Side-chain replacements in a nanobody against a bacterial glutaredoxin

The target was a bacterial glutaredoxin.

Target sequence: MATVEIYASPYCGYCHRAKRLLQDRNIPFEEIDVVMDPKRRQEMVQRAGGAQTVPQVFINGRHIGGSDQLAELDRAGRLQALLDTPENAAGADPA

Starting nanobody, numbered sequentially along its chain: QWQLVESGGGLVQAGGSLRLSCTASGFTYDISLMGWYRQTAGNEREWVAFILANGGKVYADSVKGRFTISRDNAKNTVYLQMNSLKPEDTAVYYCATLALDKGGEAFYWGQGTPVTVSS

Structure prediction before any mutation:
């Protein structure tokens, strides 16, 4: 089972769209609320290479990007391949 | 460019009241929420209260019933009415917004306004 994490705000339309995409495809995910927990926001910025916007999506530890990047992966038919690729096998993404 | 201007902080006795305001100016057309965080010395910044674009209001448990957030839509200004203040409310209060930025929403912060509640 893939590990999917979304740093999000519950008040953010882009965040809602990203979550909806995963829900529609029955992909479980952990939502990390950065409005209520500013410490988790700093965590997001570090993991996302300095990106400061929500949402930020991680699949098996790999930084996917925001709502648009997730949607593009899905539209390109590449989302399942990422879900199927364990984080230990893939190594770190190039920075 | 965004500008967040806070005012209304100061010194007040326990049980007293203060009213903070924060005005967002510049190009702030699509703000999804505005509100406040606060930070005491040596601690992490914590959220206090927010008002959403649709008028919904959210309060931290520690201030619920004592603080009231409101918005003047015409001025892009948010107010925090702080009643029944306690010494533990002493902190620097930061105005914050969550606003649209390329493919997502980002937080913007003010410089902070100090509030001291003496016993």
């Amino acid at each position: 089972m893939a590990t999917v994490e979304i740093y999000a705000s519950p008040y953010c339309g882009y965040c809602h769209r990203a979550k909806r995409l995963l829900q529609d495809r029955n992909i479980p995910f952990e939502e990390i609320d950065v409005v209520m927990d500013p410490k988790r926001r700093q965590e997001m910025v570090q993991r996302a290479g300095g990106a400061q916007t929500v949402p930020q999506v991680f699949i098996n530890g790999r930084h996917i990007g925001g709502s648009d990047q997730l949607a593009e992966l899905d539209r390109a038919g590449r989302l399942q391949a990422l879900l199927d690729t364990p984080e230990n096998a893939a190594g770190a993404d190039p920075a | 460019q965004w500008q967040l201007v806070e005012s209304g902080g100061g010194l007040v006795q326990a049980g007293g009241s203060l009213r903070l305001s924060c005005t967002a100016s510049g190009f702030t057309y699509d703000i999804s929420l505005m509100g406040w965080y606060r930070q005491t010395a040596g601690n992490e910044r914590e959220w206090v209260a927010f008002i959403l674009a649709n008028g919904g209001k959210v309060y931290a448990d520690s201030v619920k019933g004592r603080f009231t957030i409101s918005r003047d839509n015409a001025k892009n200004t948010v107010y925090l009415q702080m009643n029944s203040l306690k010494p533990e409310d002493t902190a620097v209060y930061y105005c914050a917004t969550l606003a649209l930025d390329k493919g997502g929403e980002a937080f913007y912060w003010g410089q902070g306004t100090p509030v001291t509640v003496s016993s």

Every structure and outcome here was predicted, and none came from a measurement.

The first trial, F50W, enlarged a CDR2 residue that rested against the target's Val35. The variant ranked worse than the starting design, which remained the incumbent. No reliable pose emerged, so crowding by the larger ring was only a possible explanation.

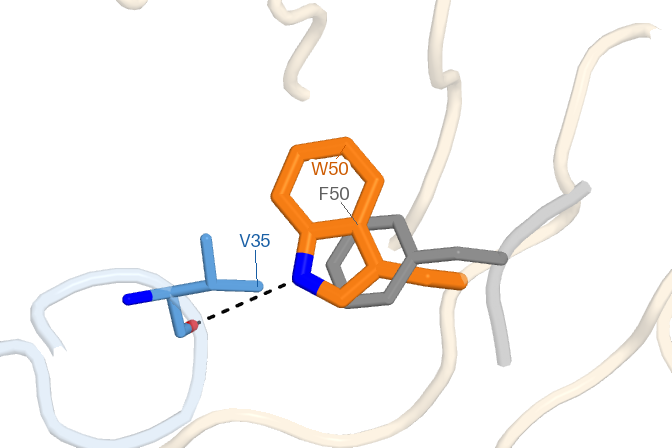
F50W beside Val35, with the old side chain gray, the new one orange and the target blue. The close-ups each come from a single predicted structure, whose polar contacts are dashed; the discussion ignores those that don't recur across predictions.

Trial 2 combined F50T+V58W+F107A. In CDR2, Phe50 touched the target's Val35 and Val58 its Tyr11, while Phe107 in CDR3 lay against the target's Val35 and Arg41. Computed binding went down. The nanobody could not be placed with confidence; removing two aromatic rings may have cost packing, but no single replacement could be blamed.

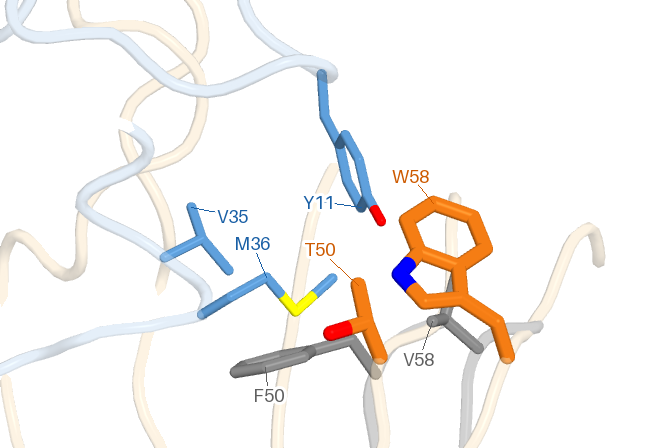
V58W and F50T, laid onto the earlier pose, near target Tyr11, Val35 and Met36.

In trial 3, F107Y added a hydroxyl to the CDR3 ring that met the target's Val35 and Arg41. The result was inferior by the score. Its binding mode was uncertain, leaving open whether the hydroxyl lacked room or a hydrogen-bonding partner.

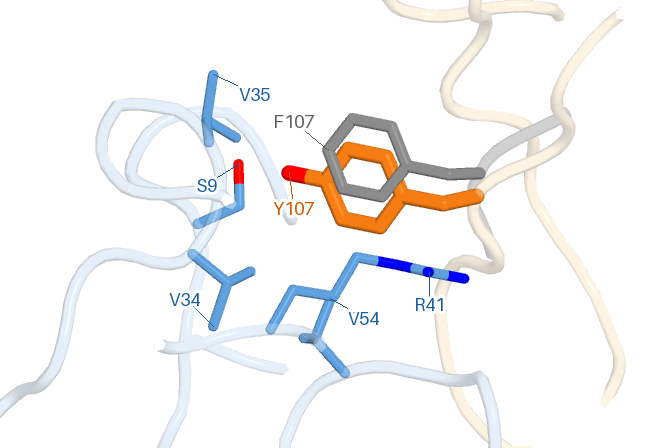
F107Y among target Ser9, Val34, Val35, Arg41 and Val54.

Trial 4 made E105Y in CDR3, where glutamate touched the target's Cys12 and formed a backbone-to-backbone hydrogen bond with its Val54. Computed binding was essentially unchanged, and the incumbent stayed. Tyrosine kept both contacts, and the binder's Ser32 gained a hydrogen bond to the backbone of target Tyr11. The negative charge seemed dispensable, as might be expected of a residue bonding through its main chain.

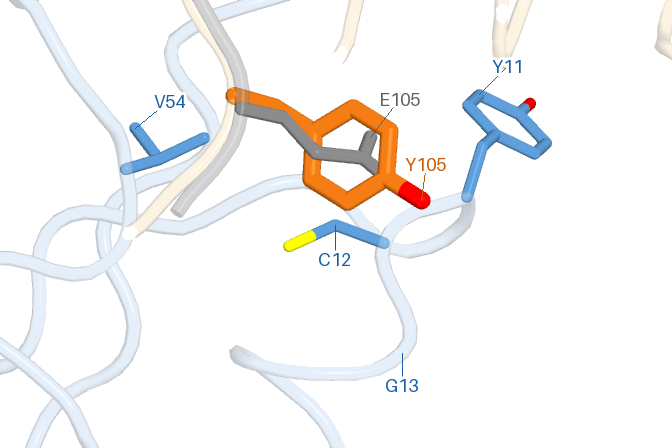
E105Y with target Tyr11, Cys12, Gly13 and Val54.

Trial 5, A106R, replaced a small CDR3 residue that sat against the target's Thr53. The variant ranked far better and became the incumbent. Arginine kept that contact and also reached the target's Gln52, packing against it and forming a hydrogen bond. Its length and hydrogen-donating tip probably let it engage a polar part of this loop beyond alanine's reach.

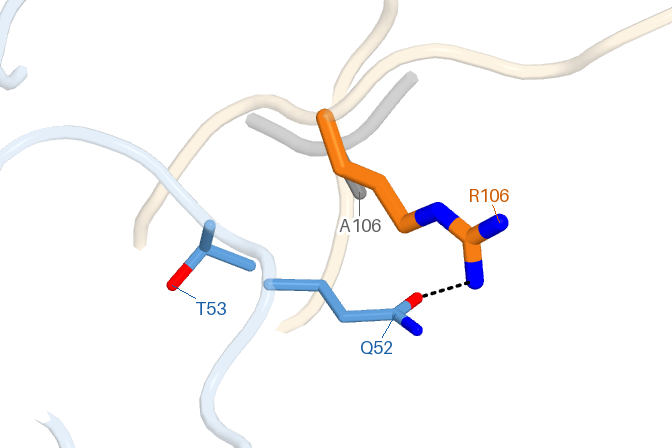
A106R beside target Gln52 and Thr53.

Trial 6 introduced L52I+V58W+G104N. Leu52 in CDR2 leaned on the target's Tyr11, Val58 now only grazed its Tyr11 and Met36, and Gly104 in CDR3 brushed its Tyr14, Thr53 and Val54. Computed binding went down sharply. Without a dependable pose, contacts could not explain the loss, although glycine may have allowed a close approach that asparagine hindered.

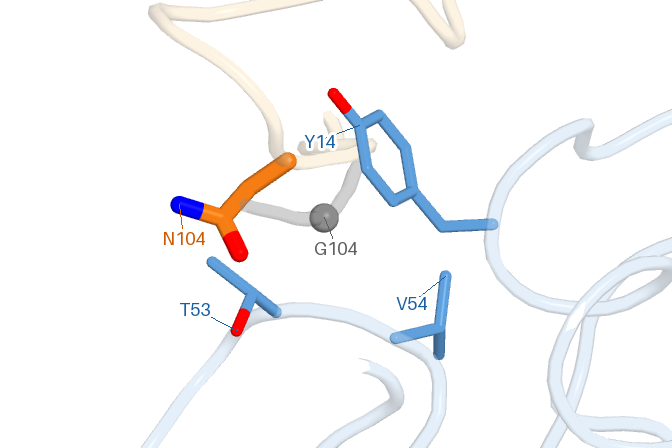
G104N near target Tyr14, Thr53 and Val54.

Trial 7 tested V58K at the CDR2 valine that lightly touched the target's Tyr11 and Met36. This design was superior by the score, and the replacement was carried forward with A106R. Lysine lay against the target's Met36, and the binder's Phe50 gained contact with the same methionine. The long hydrocarbon stem of lysine probably mattered, since no salt bridge appeared.

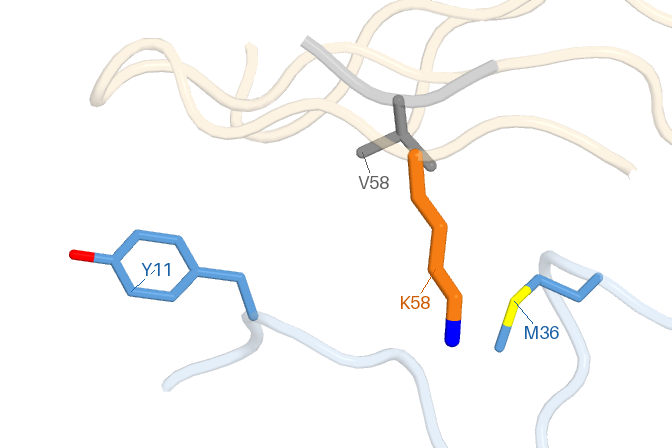
V58K with target Tyr11 and Met36.

Trial 8 altered CDR3 with L98E+G104D+E105R. Leu98 skimmed the target's Ser9 and Val35, Gly104 brushed its Tyr14, Thr53 and Val54, and Glu105 held its Cys12 and Val54. The variant ranked far worse.

Glu98 gained a hydrogen bond to target Ser9 and a salt bridge with Arg41, while Asp104 only grazed target Thr53. Arg105 still touched the target's Cys12 but bonded to the backbone of Tyr11 instead of Val54. The binder's Leu100, Asp101 and Phe107 lost packing with target Tyr14, Thr53 and Val34, respectively. New polar bonds apparently did not repay a poorer fit along the loop.

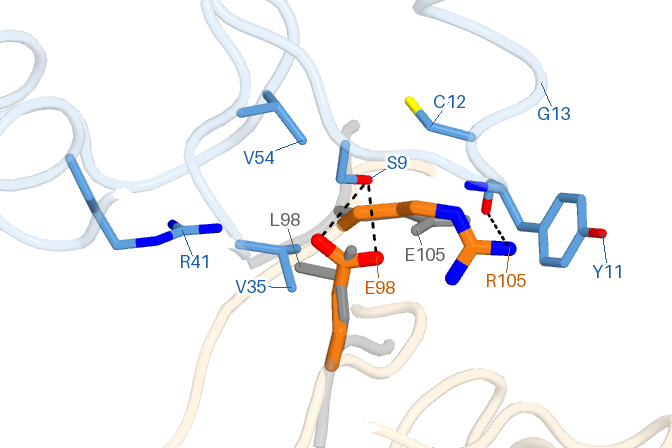
E105R and L98E amid target Ser9, Tyr11, Cys12, Arg41 and Val54.

Trial 9 was N54L+G103W+E105L. Asn54 in CDR2 had no lasting target contact; in CDR3, Gly103 grazed the target's Tyr14 and Asp68, and Glu105 engaged its Cys12 and Val54. By the score, the combination was far inferior. Leu54 still had no steady partner and Leu105 preserved the old contacts, but Trp103 merely skimmed target Thr53, against which the binder's Asp101 no longer packed. The bulky tryptophan may have disturbed the loop, though it was not tested alone.

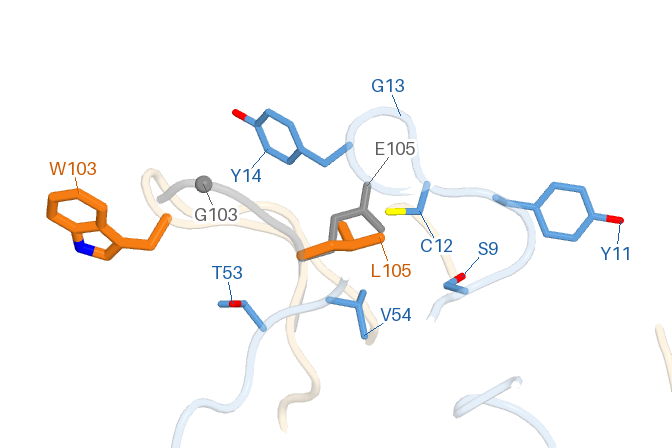
E105L and G103W near target Cys12, Tyr14, Thr53 and Val54.

In trial 10, S32I replaced a CDR1 serine in faint contact with the target's Tyr11. Computed binding went down. Isoleucine made fuller contact with that tyrosine, so the contacts did not explain the decline.

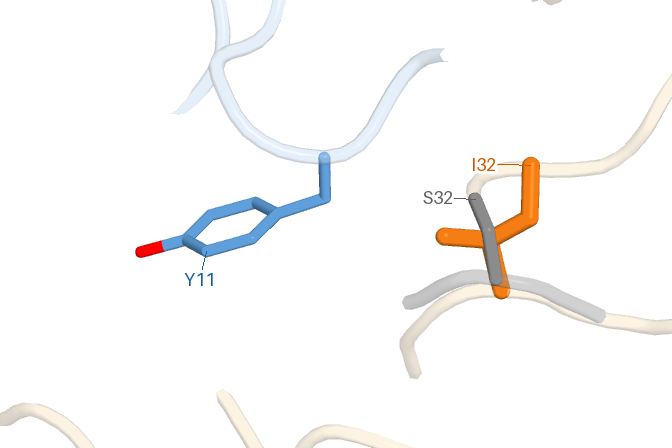
S32I beside target Tyr11.

Trial 11, L98F, put a ring in CDR3 where leucine scarcely reached the target's Ser9 and Val35. It ranked worse than the incumbent. Phenylalanine settled against the target's Ser9, Cys12 and Val54. The added packing may have carried a cost in crowding, but the contacts alone showed no defect.

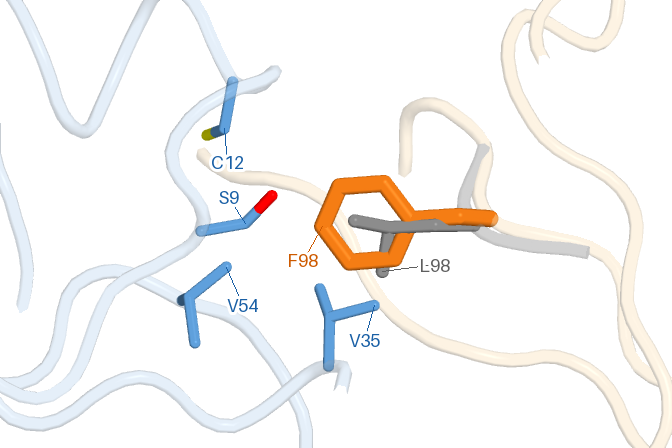
L98F with target Ser9, Cys12, Val35 and Val54.

Trial 12 made F107L at the CDR3 ring that now covered the target's Val34, Val35 and Arg41. The design was inferior by the score. Leucine only grazed Val35 and Arg41, and the binder's Leu33 and Arg106 lost packing with target Val35 and Thr53, respectively. A new salt bridge from framework Glu44 to target Lys39 did not compensate. The patch seemed to favor phenylalanine's broad nonpolar face.

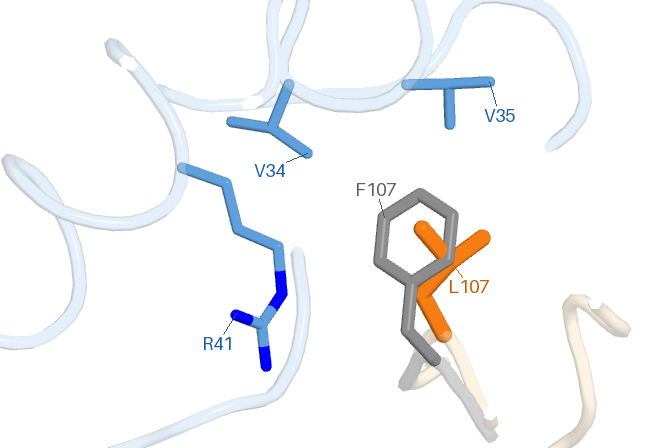
F107L beside target Val34, Val35 and Arg41.

Trial 13, E105K, reversed the charge of the CDR3 residue contacting the target's Cys12 and Val54. Computed binding went down. Lysine retained the backbone hydrogen bond but lost the packing against Cys12, a plausible cause given that the tolerated tyrosine had kept both.

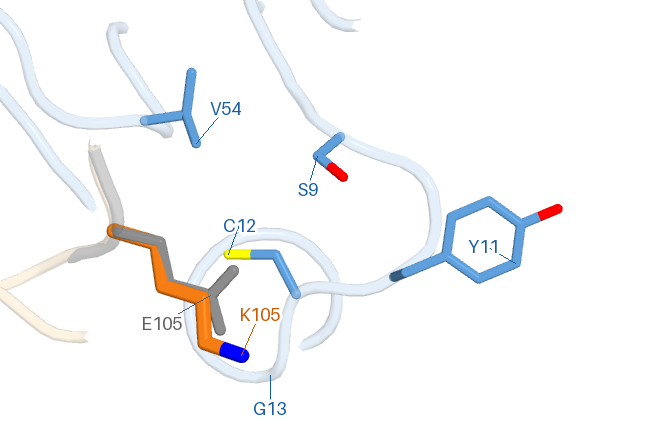
E105K near target Ser9, Tyr11, Cys12 and Val54.

In trial 14, G103V added a side chain at the CDR3 glycine that skimmed the target's Tyr14 and Asp68. The variant ranked worse. Valine made only glancing contact with those residues and target Thr53, and its branched shape may have restricted the loop for little return.

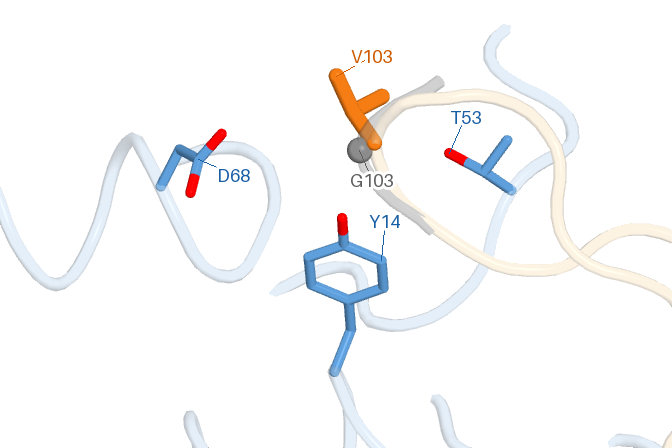
G103V with target Tyr14, Thr53 and Asp68.

Trial 15 combined L33M+G103I+G104L. Leu33 in CDR1 rested on the target's Val35, while the two CDR3 glycines between them brushed its Tyr14, Thr53, Val54 and Asp68. Computed binding went down steeply, and no trustworthy pose resulted. This fitted a need for glycine in the loop, although the methionine's share was unknown.

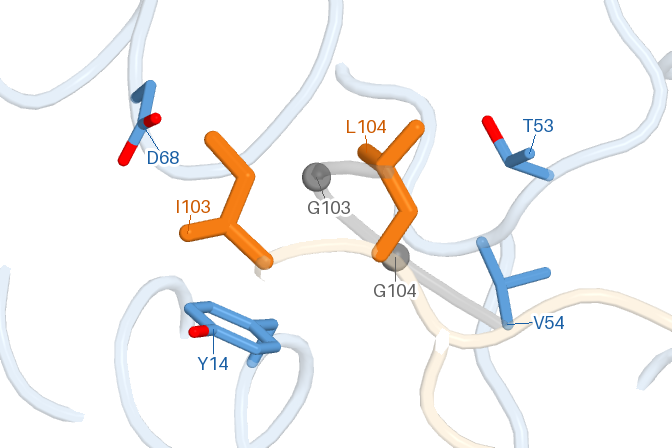
G104L and G103I near target Tyr14, Thr53, Val54 and Asp68.

Trial 16 introduced S32I+L98F+E105A. Ser32 in CDR1 grazed the target's Tyr11; in CDR3, Leu98 skimmed its Ser9 and Val35, and Glu105 held its Cys12 and Val54. The combination ranked better and became the incumbent.

Ile32 packed against target Tyr11, Phe98 met target Ser9, Val35 and Val54, and Ala105 kept both of glutamate's contacts. The binder's Leu33 and Lys58 lost their packing with target Val35 and Met36, respectively. S32I and L98F had each ranked worse alone, so perhaps the small alanine made room for the ring, which now touched the target's Val35 instead of Cys12. E105A was never tested alone, however, and the gain could be assigned only to the set.

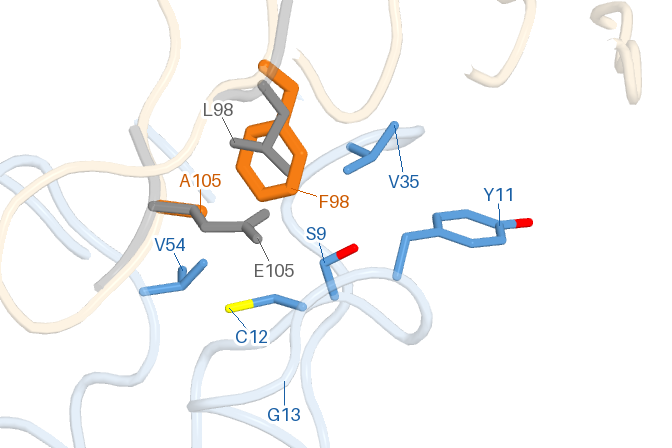
E105A and L98F among target Ser9, Cys12, Val35 and Val54.

Trial 17 tested L52M+F98R+G104E. Leu52 in CDR2 lay against the target's Tyr11; in CDR3, Phe98 met its Ser9, Val35 and Val54, and Gly104 brushed its Cys12, Tyr14, Thr53 and Val54. The variant was far inferior by the score. Its placement was unresolved, though putting charged groups against largely uncharged surface may have contributed.

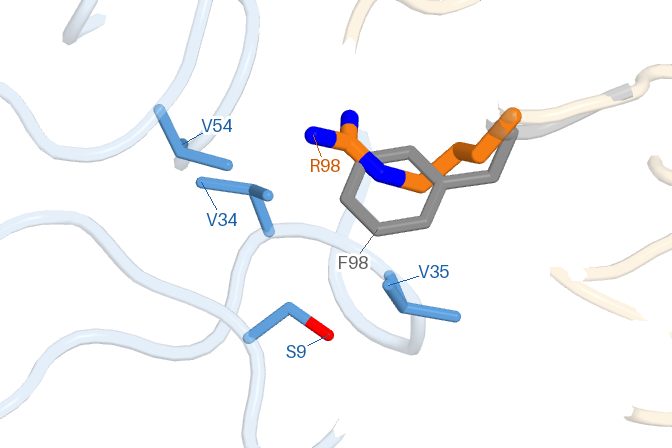
F98R, laid onto the earlier pose, near target Ser9, Val34, Val35 and Val54.

The best design overall came from trial 16 and carried S32I+V58K+L98F+E105A+A106R. It ranked far better than the start, and its interface was predicted with confidence.

Final sequence: QWQLVESGGGLVQAGGSLRLSCTASGFTYDIILMGWYRQTAGNEREWVAFILANGGKKYADSVKGRFTISRDNAKNTVYLQMNSLKPEDTAVYYCATFALDKGGARFYWGQGTPVTVSS

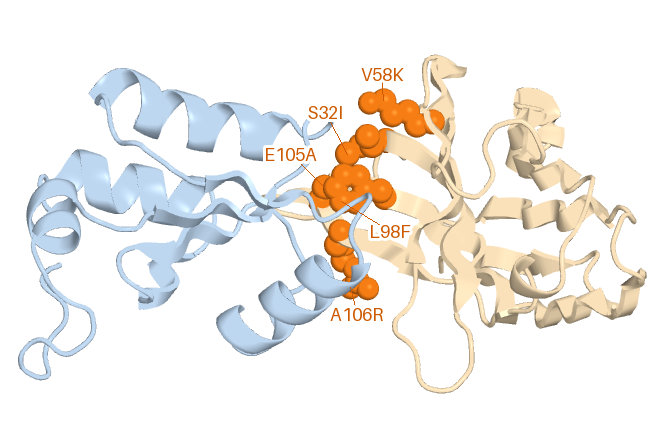
The final complex, with the target pale blue, the binder pale orange and side chains differing from the start as orange spheres.

The predictions favored a binder that covered the target's loops with mostly nonpolar side chains. The binder's Ile32, Phe50 and Leu52 gathered at target Tyr11, Trp47 and Phe50 met target Met36, and Leu100 met target Tyr14. Phenylalanines at binder positions 50, 98 and 107 surrounded target Val35, with Phe98 favored only alongside Ile32 and Ala105. Polar anchoring came from a long Arg106 reaching target Gln52, from Tyr37 bonding to the backbone of target Val35, and from the main chain at 105 pairing with target Val54. Lysine was preferred to valine at 58, although its packing did not persist.

The predictions disfavored enlarging the binder's Phe50, replacing Phe107 or placing a positive charge at 105. Every variant that gave up Gly103 or Gly104 ranked worse, as did both combinations with a charge at 98, even when a new salt bridge formed.